# Editing a minibinder against a Corynebacterium flavodoxin domain-containing protein

The target is a flavodoxin domain-containing protein from Corynebacterium.

Target sequence: MTDIFYATLYGSTKQYADALAERLGVQAQEITKDSASLVDATSVDPIIVLSPIHGSFIRGAKFLNELGPEVVEKRKVCLAPVGIALDHVLEETDPAAVLLGDMADHVKRVYLPGRLNYSELAPDHHDIMETRVEKMKAKDERSENEEMMVETYDTDVDRVDLSRLDPIAEWVEG

Starting binder, the first reference: MLDEKEKEFFMTIAAKLVKEVNNSDDDDFPDREKKFKVLFDRFMSLFLSEEDKEEIYDLYDKKFNNFFVE

Predicted structure:
Amino acid sequence: MTDIFYATLYGSTKQYADALAERLGVQAQEITKDSASLVDATSVDPIIVLSPIHGSFIRGAKFLNELGPEVVEKRKVCLAPVGIALDHVLEETDPAAVLLGDMADHVKRVYLPGRLNYSELAPDHHDIMETRVEKMKAKDERSENEEMMVETYDTDVDRVDLSRLDPIAEWVEG
Amino acid sequence: MLDEKEKEFFMTIAAKLVKEVNNSDDDDFPDREKKFKVLFDRFMSLFLSEEDKEEIYDLYDKKFNNFFVE
């Protein structure tokens, strides 16, 4: 049976996880401290982990490291990080690879566009984004991603696109 | 001015530190970023001037830290 795990802070990752789970006829499980111990280490069935990207960090990569290489190399594993950065930036940098280390060659990555609603950010998260955007505004030249972040600062932007789950569902069934 | 081998060395260290911090206990991401910067800045200060550290931080941001809150 395919296992779907997710972490979420503001909800877009859960939205993806629930939609994928419905499509595959399973239930999504939110990652807890006990989740790694519940994974069937004798199975070869897929594991899909959906997780937000926060700065350089991806909670789902931590979960896969807790499972360890013996489980990850045996099960068919996909990590789907969710974030607001543009697709080409994520595809070129592949930030999950660094976090997975030697396991990276055994984990499929599918980067998903998320949601950033400034109106919902906790004050400390809003302060971090304000500081980052002010640094971007101060640059003489900005990347396409930085221009998008400056243009959308302090607005609500929803780029969730459930059709982007298609490569994951096809990979599970292929 | 840092040469390409020096840049590669510090990016290798940054990658190891990012992974280590990502695997630590479940802290909120502001605490994770602070943990990383404390360790990496301390390490760089053994070898680099403040001006050279700024060049390495810019490279780190370009390579690792272009990603935002969900």

All structures and effects on binding described here are computed predictions, not laboratory measurements.

## Design 1

The edits are A15K, K19E and K63E. Binder Ala15 rests on target Val98, Lys19 on target Leu99, and Lys63 grazes target Thr93. The design scores below the reference. All three positions keep their partners, so the contacts offer no clear explanation.

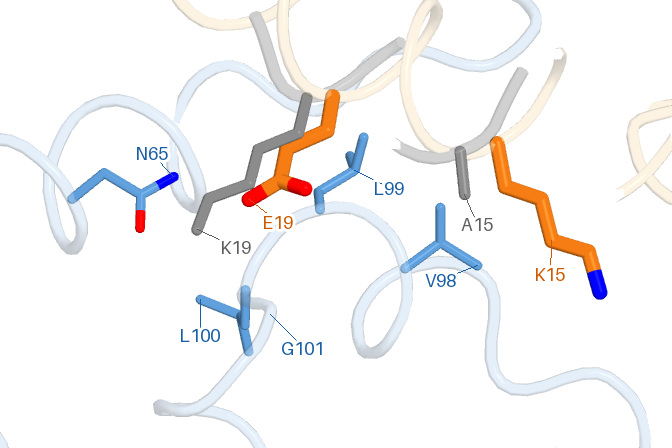
K19E and A15K near target Val98 and Leu99, with old side chains gray, new ones orange and target residues blue. Here and below, any dashes link polar atoms that lie close in one sampled model; the text goes by what most predictions agree on, which may be fewer bonds.

## Design 2

F64L alters a helix 3 residue lying on target Val98, and F68S a tail residue packed against target Ile84, Met129, Arg132, Met136 and Met149. This design is superior by the score and becomes the reference. Leu64 makes only light contact, while Ser68 hydrogen-bonds to target His54 and the Ile84 backbone. A small polar residue may seat the tail better, though neither edit is tested alone.

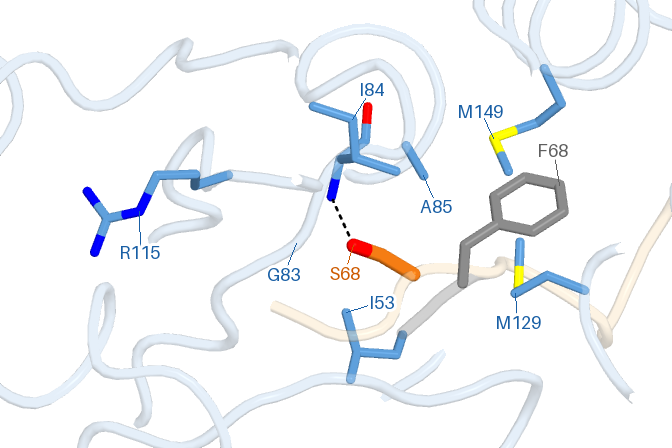
F68S among target Gly83, Ile84, Met129 and Met149.

## Design 3

N22L and D26Q come next. In helix 1, Asn22 packs against target Phe57 and Leu99 and hydrogen-bonds to the target Ile58 backbone; loop residue Asp26 has no stable partner. Predicted affinity is lower. Leu22 keeps the packing, but its side chain cannot form the hydrogen bond, a plausible cost. Gln26 merely brushes target Lys62.

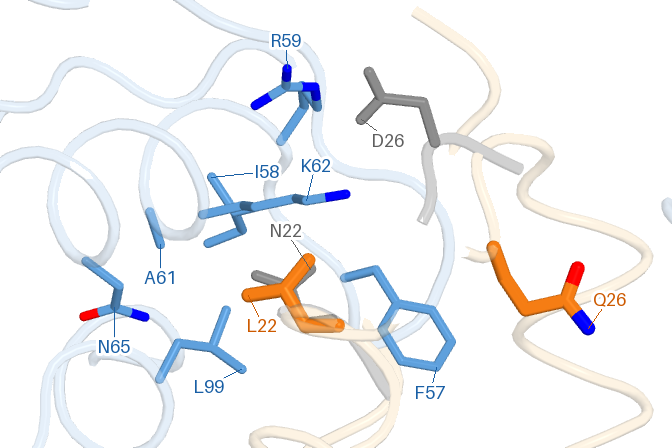
N22L and D26Q near target Phe57, Ile58, Lys62 and Leu99.

## Design 4

N22Y changes the same asparagine, and E70M replaces the binder's terminal glutamate, which hydrogen-bonds extensively to the target loop from Thr8 to Thr13. The pair scores far below the reference. Tyr22 loses the bond to target Ile58, and Met70 trades most of the polar network for packing around target Val82, Ile84 and Arg115. Either change could contribute.

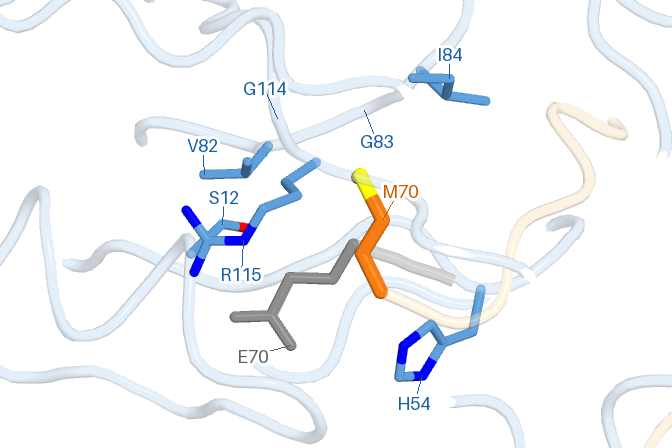
E70M with target Ser12, Val82, Ile84 and Arg115.

## Design 5

This design combines A15E, R32A and E70A. Ala15 touches target Val98, Arg32 in helix 2 lies on target Phe57, and Glu70 holds the Thr8 loop. The combination is predicted to be very harmful. Positions 15 and 32 keep their partners, but Ala70 retains only a backbone bond to target Tyr10 and contact with Val82. Alanine probably offers too little polarity or bulk for this pocket.

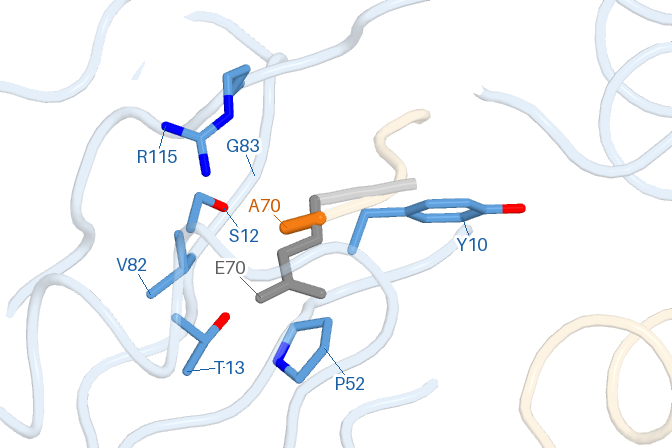
E70A with target Tyr10, Ser12, Thr13 and Val82.

## Design 6

V69N and E70Q alter the binder's tip, where Val69 packs against target Tyr10, Leu116, Leu121 and Met129, next to Glu70 in the Thr8 loop. The result is inferior by the score. Both new residues leave their sites and only skim target Ser143. Losing a hydrophobic side chain and a charge together seems to release the tip.

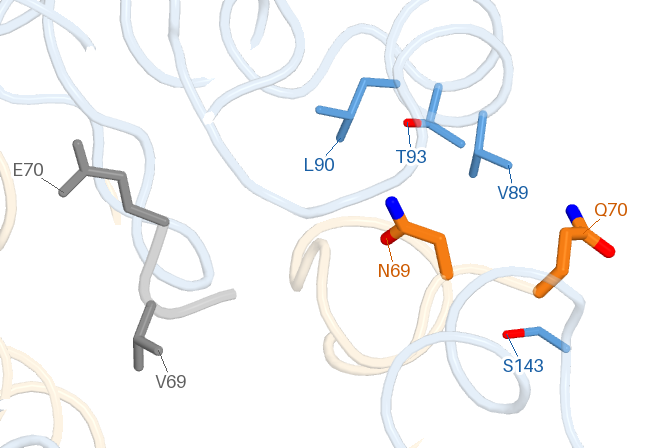
E70Q and V69N with target Leu90, Thr93 and Ser143, the old binder laid onto the new pose.

## Design 7

The edits are K19Y, P30V and V69I, at residues touching target Leu99, His125 and the hydrophobic patch around Tyr10, respectively. Predicted affinity is higher, and this design becomes the reference. Tyr19 stays on Leu99, Val30 meets target Ile128, and Ile69 contacts target Tyr10, Leu121, His125 and Met129. Better hydrophobic fit is a reasonable inference, but no single edit can take the credit.

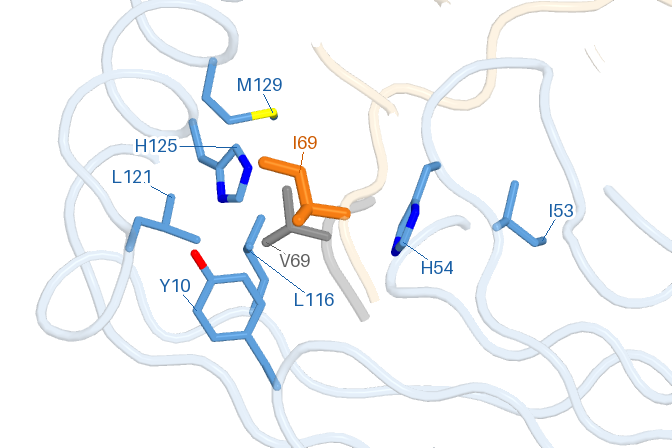
V69I among target Tyr10, Leu121, His125 and Met129.

## Design 8

N23D changes a helix 1 residue hydrogen-bonded to target Asn65, and D58Y a helix 3 residue salt-bridged to target Lys135. The design scores below the reference. Asp23 barely reaches target Lys62 and Asn65, and Tyr58 only grazes target Lys139. Both polar pairings disappear, which may explain the decline.

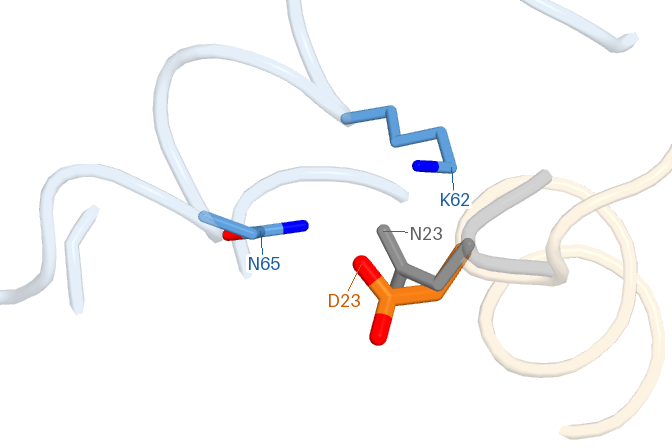
N23D beside target Lys62 and Asn65.

## Design 9

R32K and N66P are made together. Arg32 lies on target Phe57, while tail residue Asn66 contacts target Ile53 and Leu90 and hydrogen-bonds to Gly55. The pair is predicted to be helpful and is carried forward as the reference. Lys32 stays on Phe57, Pro66 packs against target Leu90 and Pro95, and binder Leu64 and Asn65 gain hydrogen bonds to target Ser56. Proline may help shape the tail, although its effect is not isolated.

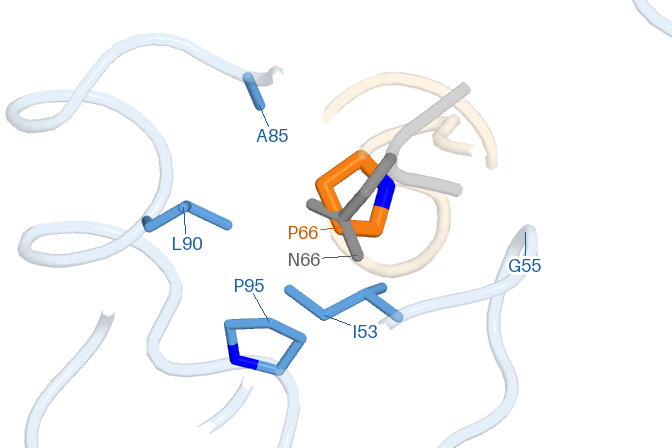
N66P with target Gly55, Leu90 and Pro95.

## Design 10

F36W enlarges a helix 2 residue that skims target Phe57, and P66K replaces the proline on target Leu90 and Pro95. The score is essentially unchanged, and the reference stays. Trp36 packs against Phe57, and Lys66 hydrogen-bonds to target Gly55 and Thr93. These gains may be offset by hydrogen bonds lost at binder Leu64 and Asn65.

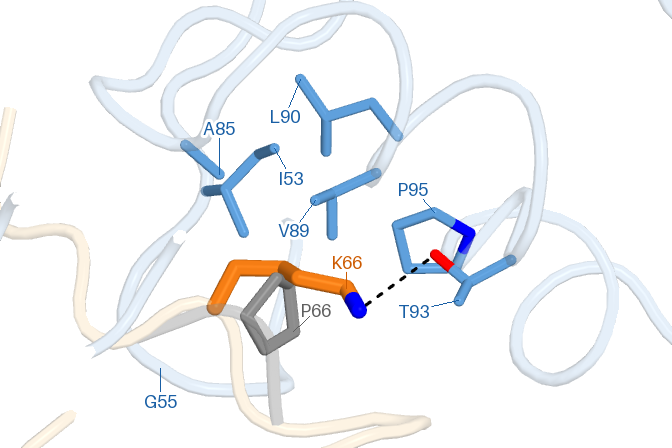
P66K with target Gly55, Leu90, Thr93 and Pro95.

## Design 11

The edits are V18L, Y60E and F67Y. Val18 touches target Ser56, Phe57 and Leu99, and Tyr60 hydrogen-bonds to Ser56. Phe67 now occupies the pocket of target Met129, Arg132, Met136 and Met149. This design is inferior by the score. Leu18 loses Leu99, Glu60 has no stable partner, and Tyr67 makes only glancing contacts, perhaps because its hydroxyl suits the methionine-rich pocket poorly.

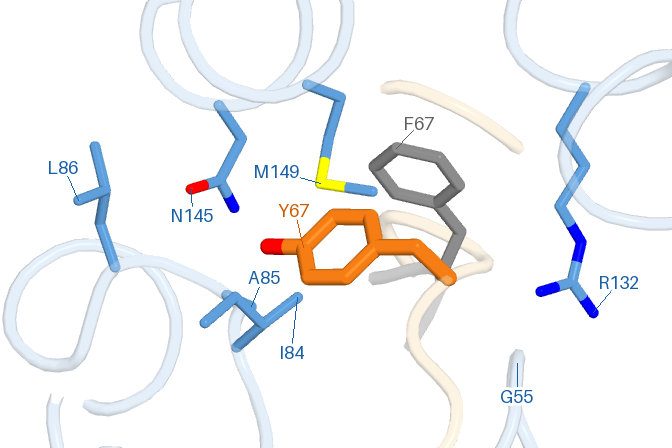
F67Y with target Ile84, Arg132, Asn145 and Met149.

## Design 12

V18L returns with E33R and F67P. Val18 and Phe67 sit as just described, and Glu33 in helix 2 brushes target Phe57 and Ile128. Predicted affinity is far lower. The binder cannot be placed reliably, so its new contacts are unknown. Proline may empty the methionine pocket and distort the tail, but this is conjecture.

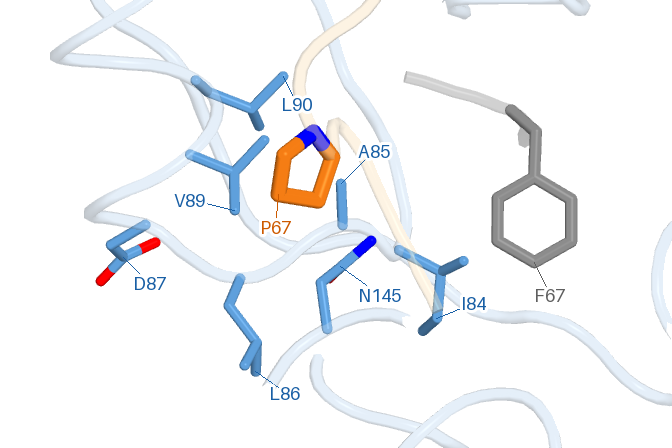
F67P near target Ile84, Leu90 and Asn145, the variant laid onto the earlier design's pose.

## Design 13

V30A, Y60F and E70K alter residues that contact target Ile128, Ser56 and the Thr8 loop, respectively. The design scores far below the reference. Ala30 and Phe60 barely reach the target, and Lys70 has no lasting contact. A loop that offers hydrogen-bond donors to a carboxylate probably disfavors a positive charge, though the other edits also weaken contacts.

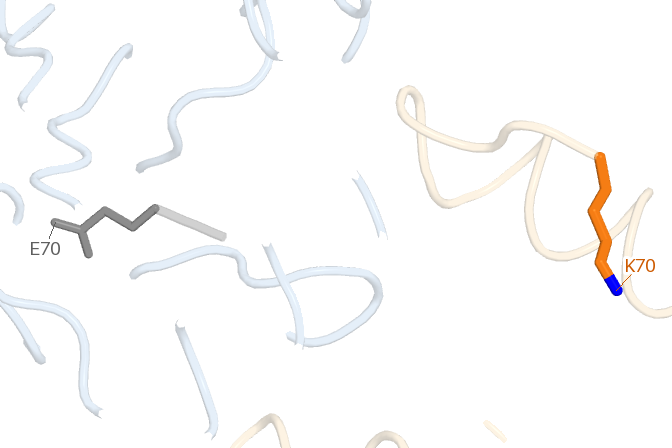
E70K, with the old binder laid onto the new pose and no target residue close enough to be drawn.

## Design 14

S68T accompanies E70M. Ser68 hydrogen-bonds to the backbones of target Ile53, Gly55 and Ile84, and Glu70 holds the Thr8 loop. The pair is predicted to be harmless but no improvement, so the reference stays. Thr68 keeps the bonds to Ile53 and Gly55, while Met70 packs against target Pro52, Val82, Ile84, Arg115 and Leu116. Packing apparently can replace the polar network here, suggesting that design 4 suffered from N22Y or from its different tail.

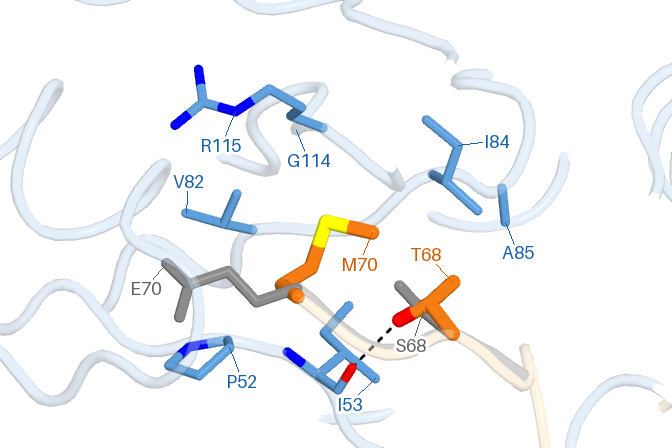
E70M and S68T with target Pro52, Ile53, Val82, Ile84 and Arg115.

## Design 15

The edits are Y19N, Y60V and I69M. Tyr19 lies on target Asn65 and Leu99, Tyr60 hydrogen-bonds to target Ser56, and Ile69 contacts target Tyr10, His54, His125 and Met129. Predicted affinity is lower. Asn19 gains a bond to the target Val98 backbone but loses Asn65, Val60 loses steady contact, and Met69 exchanges Tyr10 for Leu116. The lost contacts plausibly outweigh the new ones.

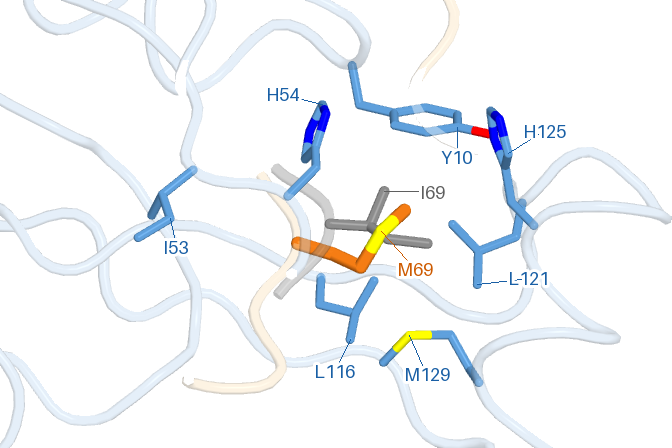
I69M among target Tyr10, His54, Leu116 and Met129.

## Design 16

N23W replaces the hydrogen-bond partner of target Asn65, and F67I the ring in the methionine pocket. The pair is predicted to be harmful. Trp23 packs against target Asn65 and Glu66 without that bond, Ile67 no longer reaches target Met149, and binder Asp27 loses its salt bridges to target Arg59 and Lys62. Any of these losses may matter.

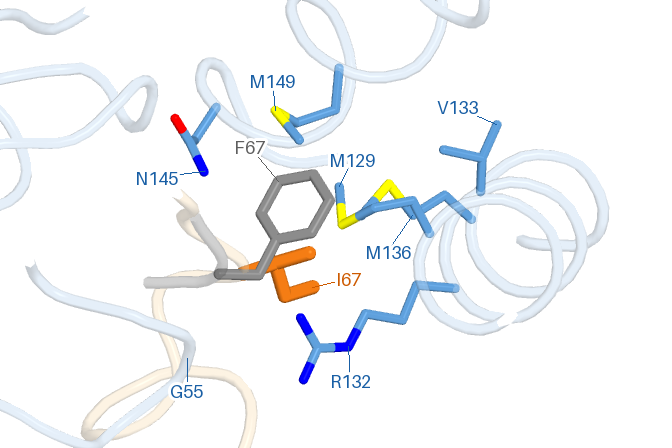
F67I among target Met129, Arg132, Met136 and Met149.

## The best design and what the target favors

Design 9 is the overall best. It carries K19Y, P30V, R32K, F64L, N66P, F68S and V69I, scores far above the starting binder, and has a confidently predicted interface.

Final sequence: MLDEKEKEFFMTIAAKLVYEVNNSDDDDFVDKEKKFKVLFDRFMSLFLSEEDKEEIYDLYDKKLNPFSIE

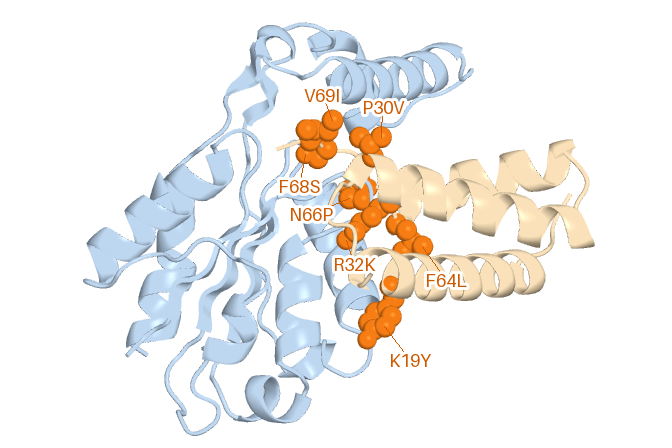
The final complex, with the target pale blue, the binder pale orange and side chains that differ from the start as orange spheres.

The predictions favor a closely fitted binder tail: phenylalanine at 67 in the methionine pocket, a small hydroxyl-bearing residue at 68 against the target backbone, and a branched hydrophobic residue at 69 beside target Tyr10. Position 70 suits glutamate, which engages the Thr8 loop, although methionine is tolerated alongside Thr68. Position 66 accepts proline or, alongside Trp36, lysine.

On the binder's helices, the predictions favor Val18, Tyr19 and Val30 against the hydrophobic surfaces of target Phe57, Leu99 and Ile128. They also favor keeping hydrogen-bond partners at binder Asn22, Asn23 and Tyr60, and acidic residues facing target Arg59, Lys62 and Lys135.

Changes to avoid include alanine, glutamine or lysine at 70, asparagine at 69, tyrosine, proline or isoleucine at 67, and removal of those hydrogen-bond partners. Because every design combines edits, these preferences remain inferences about individual positions.